# Notebook: a minibinder against a NUDIX hydrolase from Gammaproteobacteria

The target is a NUDIX hydrolase from Gammaproteobacteria; the sequence used may be one domain of it. NUDIX enzymes typically cleave nucleoside diphosphates linked to another group.

Target sequence: MNIRNVAICMIEHKSHIFVSECYDPIKDETFYRPLGGGIEFGELAKDAAVREFREELDTDISISDEFQIVENLFEFNGNPGHEIMFIFKAKFQDSSFYSATEFTGYENDTAFKALWVHIDEFTSRRKTLYPEGLI

The binder is a 76-residue minibinder.

Starting design: GLVRDGLELLSVKEMEIGDLVQVHVLFRDLEDGEKFAVIYEGADPDDEEPLQAKSTVPISPDKMEKAFELYREYRR

Co-folded model of the target and the binder:
Amino acid sequence: MNIRNVAICMIEHKSHIFVSECYDPIKDETFYRPLGGGIEFGELAKDAAVREFREELDTDISISDEFQIVENLFEFNGNPGHEIMFIFKAKFQDSSFYSATEFTGYENDTAFKALWVHIDEFTSRRKTLYPEGLI
Amino acid sequence: GLVRDGLELLSVKEMEIGDLVQVHVLFRDLEDGEKFAVIYEGADPDDEEPLQAKSTVPISPDKMEKAFELYREYRR
Repeated sequence: MNIRNVAICMIEHKSHIFVSECYDPIKDETFYRPLGGGIEFGELAKDAAVREFREELDTDISISDEFQIVENLFEFNGNPGHEIMFIFKAKFQDSSFYSATEFTGYENDTAFKALWVHIDEFTSRRKTLYPEGLI
Repeated sequence: GLVRDGLELLSVKEMEIGDLVQVHVLFRDLEDGEKFAVIYEGADPDDEEPLQAKSTVPISPDKMEKAFELYREYRR
């Protein structure tokens, strides 16, 4: 088991945030996370975030210089997870990402759904956002 | 649920993602009682060979094949 260093981006537009839809079959739980991914050896966290958006959505983002750090201990697919998360603010450079609601991304050849979700879905707890405390 | 070759199928959830159907299947290995999931992905989930299969934990090719056969039996 390893501690993962990850970079994720908070992208907000008109009271919506851009997230991936995830499923844990052991918990039978649908949950949501901002996009990003693991930081590679020799790579700055902000560069990892930019690379992940290129890899997963084939798009460029502009990203803040500042970041917050969050420790994330969780269980997913029955396995304990431990992440040190670098959290940036970002914006899509391609304005078409602000015109559609849902997107198909790819992570290691596996498809995932990304979408805009209104913040009220998370504050009401109708939808679950991880890590906790982002909003 | 359905049992075959030392595995029990516990649940199936299908999700449409773009033009793909992604199927999450939860299994129990009856030898040790441990659960694992396999994600099957393809344009047609009724296909005998999915385009891609990925397990949540490393499992042997033999167990992967048994899991797929059990899922295939379930969906027929």

The site on the target is mixed. At one end, Y23 on a strand and P25 and I26 in a loop offer an aromatic and greasy patch. In the middle, strand residues T104, Y106, T110, A111, F112 and K113 combine small, polar, aromatic and charged surface, with D109 in a loop beside them. N77 and N79 add a polar edge. In the starting design, strand 1 of the binder brings K13 and M15 to Y23, and I17 to T104, A111, F112 and K113.

All structures and outcomes here are computed, not measured: they are plausible predictions that no experiment has checked. Each mutant is compared with the reference, the best design so far, which at first is the starting design.

## 1. E16->K and H24->Y

Introducing E16->K and H24->Y is predicted to raise binding to the target. Position 24 is on strand 2 of the binder, where H24 packs against the target's Y23. Y24 keeps that contact and adds P25. Position 16, on strand 1, grazes the target's K113 both before and after. Meanwhile the binder's L26 loses its firm packing on P25 and I26. The larger aromatic ring of tyrosine probably suits the Y23/P25 patch, but the edits come together, so neither can take sole credit. Both are carried into the new reference.

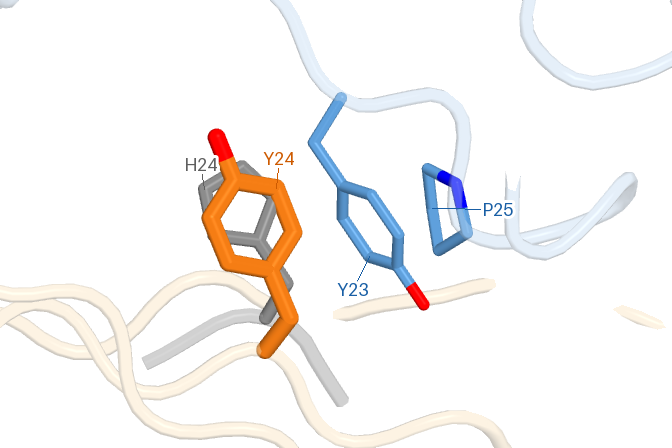
Close-up of H24->Y with target residues Y23 and P25; the old side chain is gray, the new one orange and the target's residues blue. Only one of the repeated predictions is pictured each time, with dashes for its possible hydrogen bonds; the text follows the consensus of the predictions, so the two can differ.

## 2. K35->R and V57->S

The predicted grip of the K35->R, V57->S variant on the target neither tightens nor loosens. On strand 3, K35 makes only slight contact with the target's I26, while R35 packs against it. In a loop, V57 lightly touches the target's N79, and S57 loses that touch. A small gain at one edge and a small loss at another may simply cancel. The reference stays as it is, with K35 and V57.

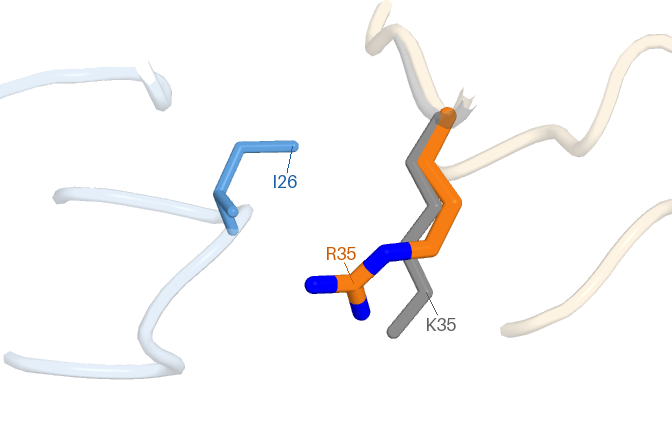
Close-up of K35->R with target residue I26.

## 3. I17->L and K54->M

Flag on I17->L with K54->M: predicted affinity loss, plain in size. I17, on strand 1, packs on the target's T104, A111, F112 and K113. L17 keeps the last three but loses T104. On strand 4, the side chain of K54 hydrogen-bonds to the target's T110, and M54 only grazes it. Methionine cannot replace lysine's polar contact, which may be part of the cost; the leucine may be the rest. Neither edit is kept.

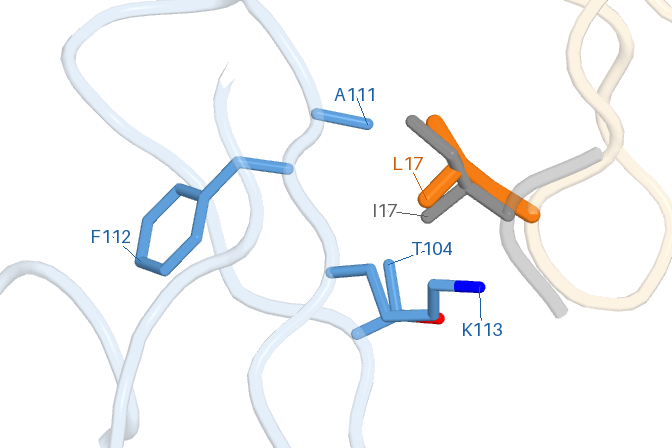
Close-up of I17->L with target residues T104, A111, F112 and K113.

## 4. I17->H and Y24->H

Think of I17->H plus Y24->H as a large predicted downgrade to binding. In the reference, I17 covers the target's T104, A111, F112 and K113, while Y24 packs on Y23 and P25. With histidine at both positions, the model no longer settles on a trustworthy placement, so the new contacts cannot be read. One likely factor is that the polar histidine replaces a greasy side chain at position 17. The starting design also has H24, so that residue alone need not prevent a confident placement. The reference is unchanged.

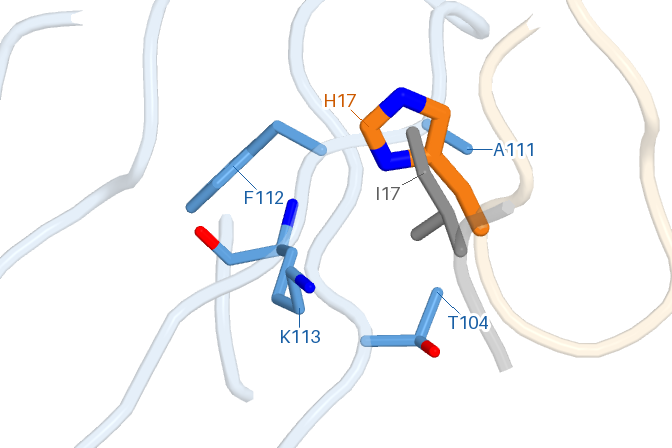
Close-up of I17->H with target residues T104, A111, F112 and K113.

## 5. E41->L and Q52->R

Once E41->L and Q52->R are introduced, the binder is expected to become a plainly weaker one. E41, on strand 3, sits lightly against the target's D109 and A111; L41 packs on D109 and T110. On strand 4, Q52 packs on D109, and R52 keeps that contact while adding a salt bridge to the same residue. The binder's Q22 also gains packing on A111. On paper these are gains, so the contacts do not explain the loss. An added salt bridge is evidently no guarantee of a better prediction. Both edits are dropped.

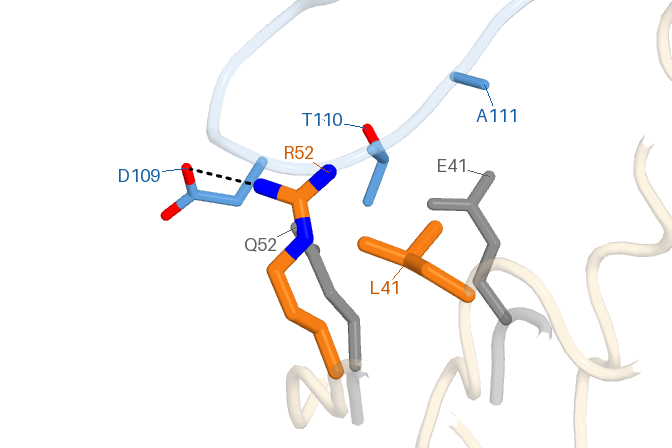
Close-up of E41->L and Q52->R with target residues D109, T110 and A111.

## 6. Y24->L and F36->Q

In our computational screen, Y24->L with F36->Q was predicted to weaken binding by a wide margin. Y24 packs on the target's Y23 and P25 from strand 2, while F36, on strand 3, only grazes I26. The mutant has no reliable modelled placement, so its contacts stay unknown. Both edits remove an aromatic ring near the greasy end of the site, which plausibly hurts, though the pair cannot show which removal matters more. The reference keeps Y24 and F36.

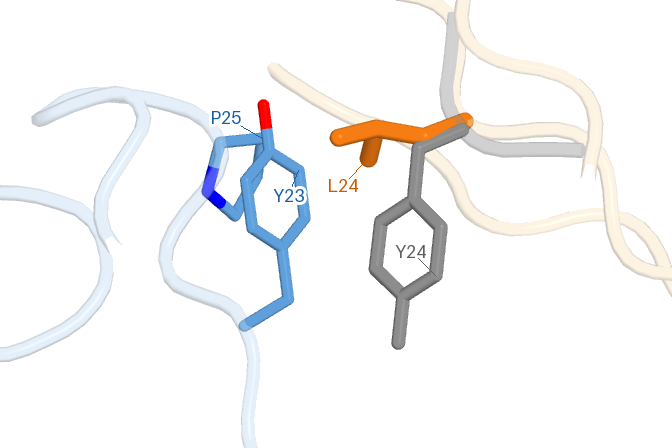
Close-up of Y24->L, with the variant laid onto the earlier design's pose, and target residues Y23 and P25.

## 7. F36->Y and A37->V

Introducing F36->Y and A37->V is predicted to lower binding to the target. A37, on strand 3, packs on the target's P25, and V37 does the same. Next to it, F36 has a slight contact with the target's I26 that Y36 does not hold. The binder's L26 now packs on that I26 instead. With one weak touch lost and a firmer one gained, the contacts give no clear reason for the decline. The reference stands.

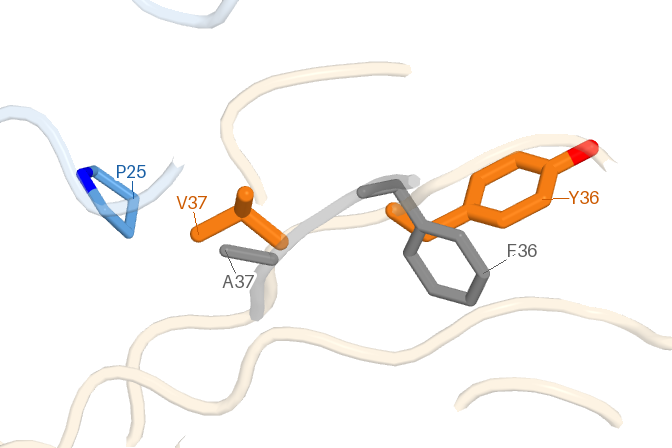
Close-up of F36->Y and A37->V with target residue P25.

## 8. L26->I and E41->L

The predicted grip of the L26->I, E41->L variant on the target loosens greatly. On strand 2, the binder's L26 lightly touches the target's P25 and I26. Isoleucine there packs more firmly on P25 but loses the target's I26. On strand 3, E41 grazes D109 and A111, while L41 grazes D109 and T110. These shifts are small beside the size of the predicted loss. A greasy leucine beside charged D109 may contribute, but the pair does not separate the two edits. Neither is carried forward.

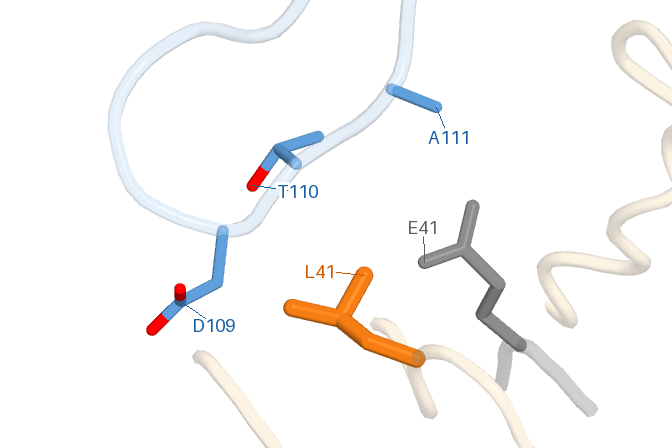
Close-up of E41->L with target residues D109, T110 and A111.

## 9. A37->F and E41->Y

Flag on A37->F with E41->Y: predicted affinity loss, and a large one. Both positions are on strand 3. A37 packs on the target's P25, and E41 lightly touches D109 and A111. The mutant has no dependable placement in the model, so no new contacts can be described. Both replacements are much bulkier, and a likely reading is that at least one does not fit. The reference keeps A37 and E41.

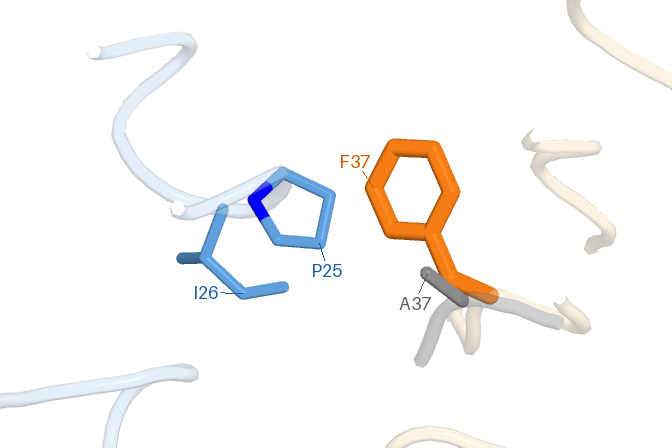
Close-up of A37->F with target residues P25 and I26.

## 10. E41->Q and Q52->I

Think of E41->Q plus Q52->I as a predicted upgrade to binding. On strand 3, E41 only grazes the target's D109 and A111, whereas the side chain of Q41 hydrogen-bonds to the backbone of both. On strand 4, I52 packs on D109 just as Q52 does. Glutamine removes a negative charge near acidic D109 while staying polar, a plausible reason for the gain, though Q52->I may share in it. Both edits enter the new reference.

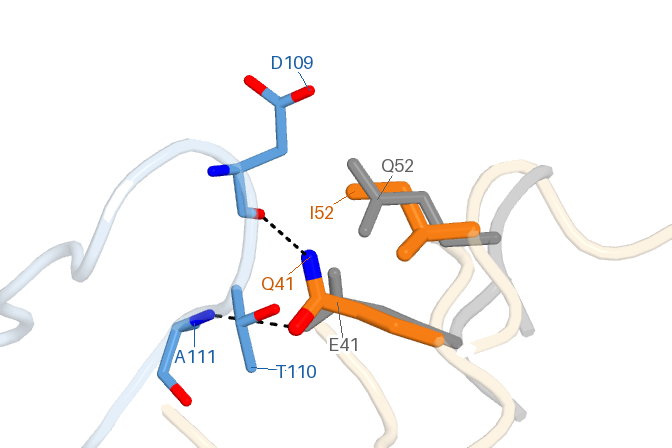
Close-up of E41->Q and Q52->I with target residues D109, T110 and A111.

## 11. I17->K and Q41->M

Once I17->K and Q41->M are introduced, the binder is predicted to become a much weaker one. I17 packs on the target's T104, A111, F112 and K113. K17 keeps A111 and F112, loses the other two, and gains a side-chain hydrogen bond to the backbone of the target's E21. At position 41, methionine gives up glutamine's hydrogen bonds to the backbone of D109 and A111, leaving a faint touch on D109. The lost polar contacts probably matter, but the lysine may matter as much. The reference is unchanged.

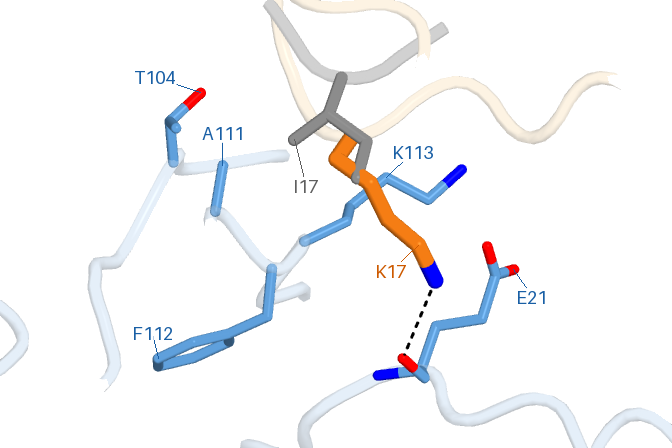
Close-up of I17->K with target residues E21, T104, A111, F112 and K113.

## 12. Y24->F and L26->F

In our computational screen, Y24->F with L26->F was predicted to weaken binding severely. Both positions are on strand 2. F24 still packs on the target's Y23 and P25, exactly as Y24 does. The binder's F26 packs on the target's I26, where L26 only touched it and P25 lightly. The listed contacts look as good as before, so they do not explain the fall. Neither phenylalanine is kept.

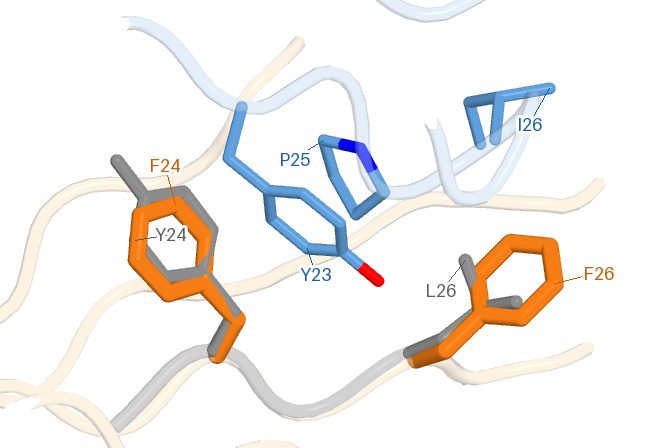
Close-up of Y24->F and L26->F with target residues Y23, P25 and I26.

## 13. I17->T and L20->M

Introducing I17->T and L20->M is predicted to lower binding to the target. On strand 1, T17 keeps I17's packing on the target's A111, F112 and K113 but loses T104. On strand 2, L20 packs on the target's Y106, while M20 packs on A111 instead. Elsewhere, the backbone of the binder's T56 gains a hydrogen bond to N79, which does not rescue the prediction. Threonine is smaller and more polar than isoleucine, so it may fill this spot less well. The reference holds.

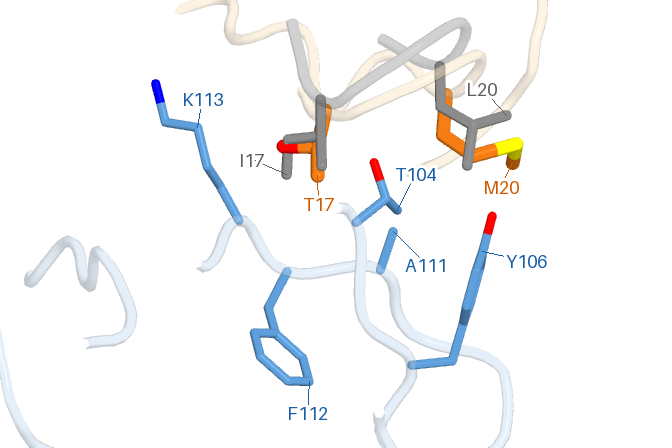
Close-up of I17->T and L20->M with target residues T104, Y106, A111, F112 and K113.

## 14. I17->L and Q41->T

The predicted grip of the I17->L, Q41->T variant on the target loosens greatly. L17 again keeps the target's A111, F112 and K113 but not T104. T41 only grazes A111, and the side-chain hydrogen bonds of Q41 to the backbone of D109 and A111 are gone. The binder's L20 also loses its packing on Y106. Threonine is polar but shorter than glutamine, so it may not reach far enough. The reference keeps I17 and Q41.

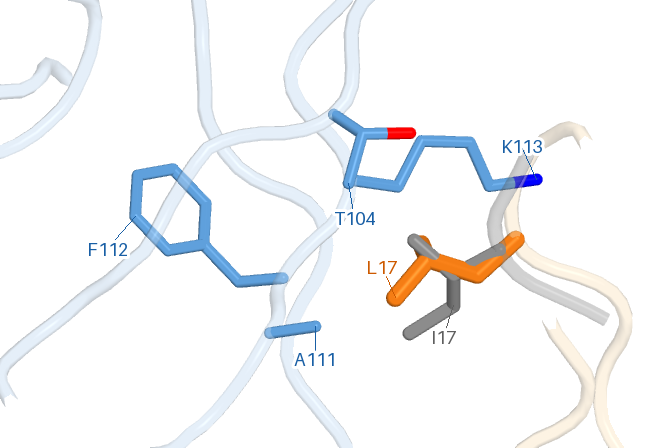
Close-up of I17->L with target residues T104, A111, F112 and K113.

## 15. Q22->S and K54->Q

Flag on Q22->S with K54->Q: predicted affinity loss, plain in size. On strand 2, the side chain of Q22 hydrogen-bonds to the backbone of the target's A111; S22 has no lasting contact. On strand 4, K54 grazes T110, and Q54 does not. The binder's L20 also loses Y106, and Q41 loses its bond to the backbone of D109. Serine is shorter than glutamine, which may explain the lost bond at position 22. Neither edit is adopted.

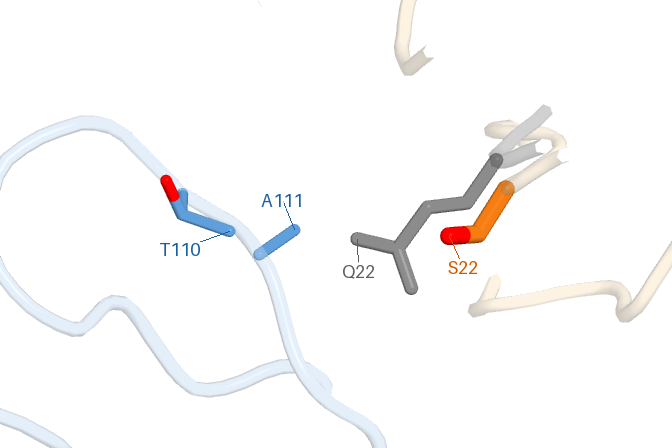
Close-up of Q22->S with target residues T110 and A111.

## 16. G42->F and V57->K

Think of G42->F plus V57->K as a predicted upgrade to binding. On strand 3, neither G42 nor F42 has a steady contact with the target. In the loop, V57 lightly touches N79, but K57 does not. The change appears next door, where the backbone of the binder's T56 gains a hydrogen bond to N79, while L20 loses its packing on Y106. That bond may help, but it also appeared in a mutant predicted to be weaker, so the contacts explain the gain only in part. Both edits join the reference.

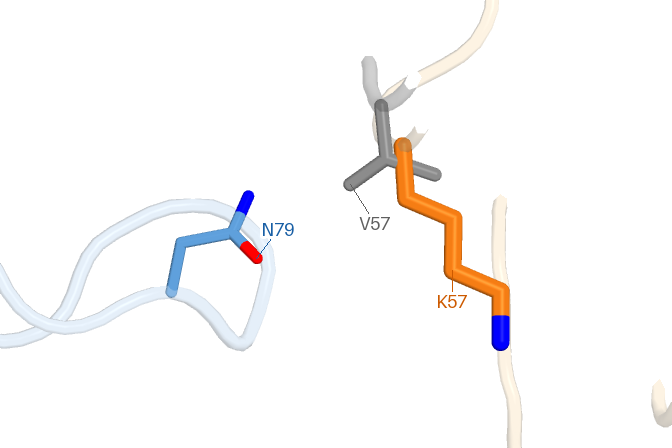
Close-up of V57->K with target residue N79.

## 17. L26->F and K54->S

Once L26->F and K54->S are introduced, the binder is predicted to become a far weaker one. The binder's F26 packs on the target's P25 but loses L26's light touch on the target's I26. S54 loses K54's slight contact with T110. The binder's K13 gains a salt bridge to the target's D28, yet the prediction still falls. Phenylalanine's extra bulk may disturb strand 2, but the contacts do not show this. The reference is unchanged.

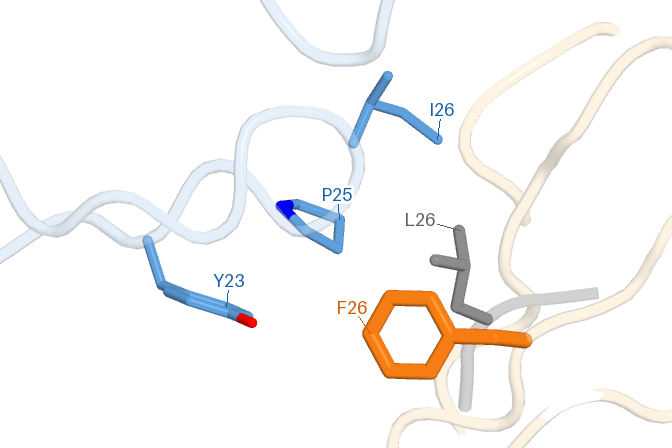
Close-up of L26->F with target residues Y23, P25 and I26.

## 18. I17->Q and I52->H

In our computational screen, I17->Q with I52->H was predicted to weaken binding by a wide margin. In the current reference, I17 packs on the target's A111, F112 and K113; Q17 keeps the first two and loses K113. On strand 4, I52 packs on D109, while H52 only grazes D109 and T110. Both edits swap a greasy side chain for a polar one and leave less packing, a likely reason for the loss. Neither is kept.

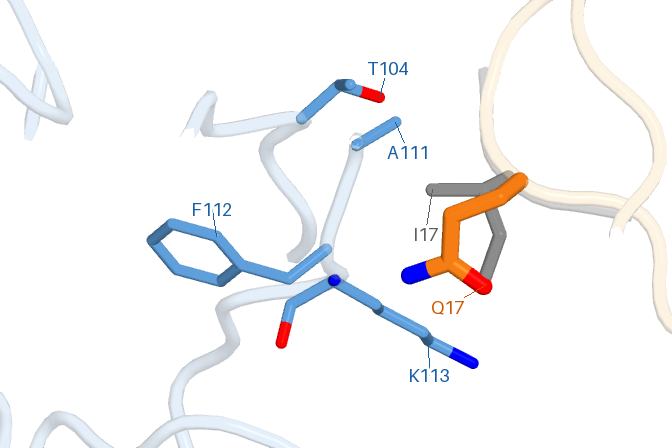
Close-up of I17->Q with target residues T104, A111, F112 and K113.

## The final design

The best design is therefore the reference from mutant 16. It carries E16->K, H24->Y, E41->Q, G42->F, Q52->I and V57->K, and is predicted to bind far better than the starting design.

Final design: GLVRDGLELLSVKEMKIGDLVQVYVLFRDLEDGEKFAVIYQFADPDDEEPLIAKSTKPISPDKMEKAFELYREYRR

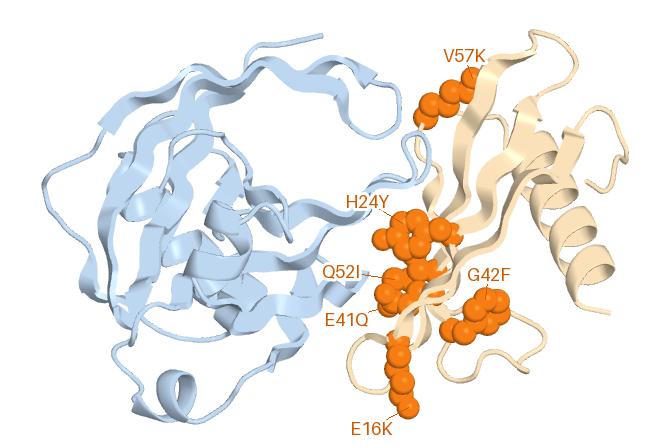
The whole final complex, with the target in pale blue, the binder in pale orange, and the side chains that differ from the start as orange spheres.

## What this target wants from a binder

The predictions favor a greasy, well-fitted side chain at position 17, facing the target's A111, F112 and K113. Isoleucine outlasts leucine, threonine, histidine, lysine and glutamine there, though each was tested alongside another edit.

At the Y23/P25 end, they favor tyrosine at 24, with leucine kept at 26 and small alanine at 37. Alternatives at these positions appear only in weaker-ranked pairs, so the individual costs remain uncertain.

Near D109 and A111, they favor a side chain at 41 that is polar, uncharged and long enough to hydrogen-bond to the target's backbone. Glutamine meets that need; leucine, methionine, threonine and tyrosine all fall in losing pairs. Q22 plays a similar part at A111 and looks worth keeping. At 52, isoleucine sits well against D109, while arginine's salt bridge comes with a weaker prediction.

K54 also seems best left alone, since its three replacements all sit in losing pairs. F42 and K57 belong to a winning pair without touching the target steadily, so their benefit is predicted but largely unexplained.

What to avoid, on this evidence, is polar or charged replacement at 17, added bulk on strand 3 at 37, and trusting a single new contact to make up for a disturbed interface.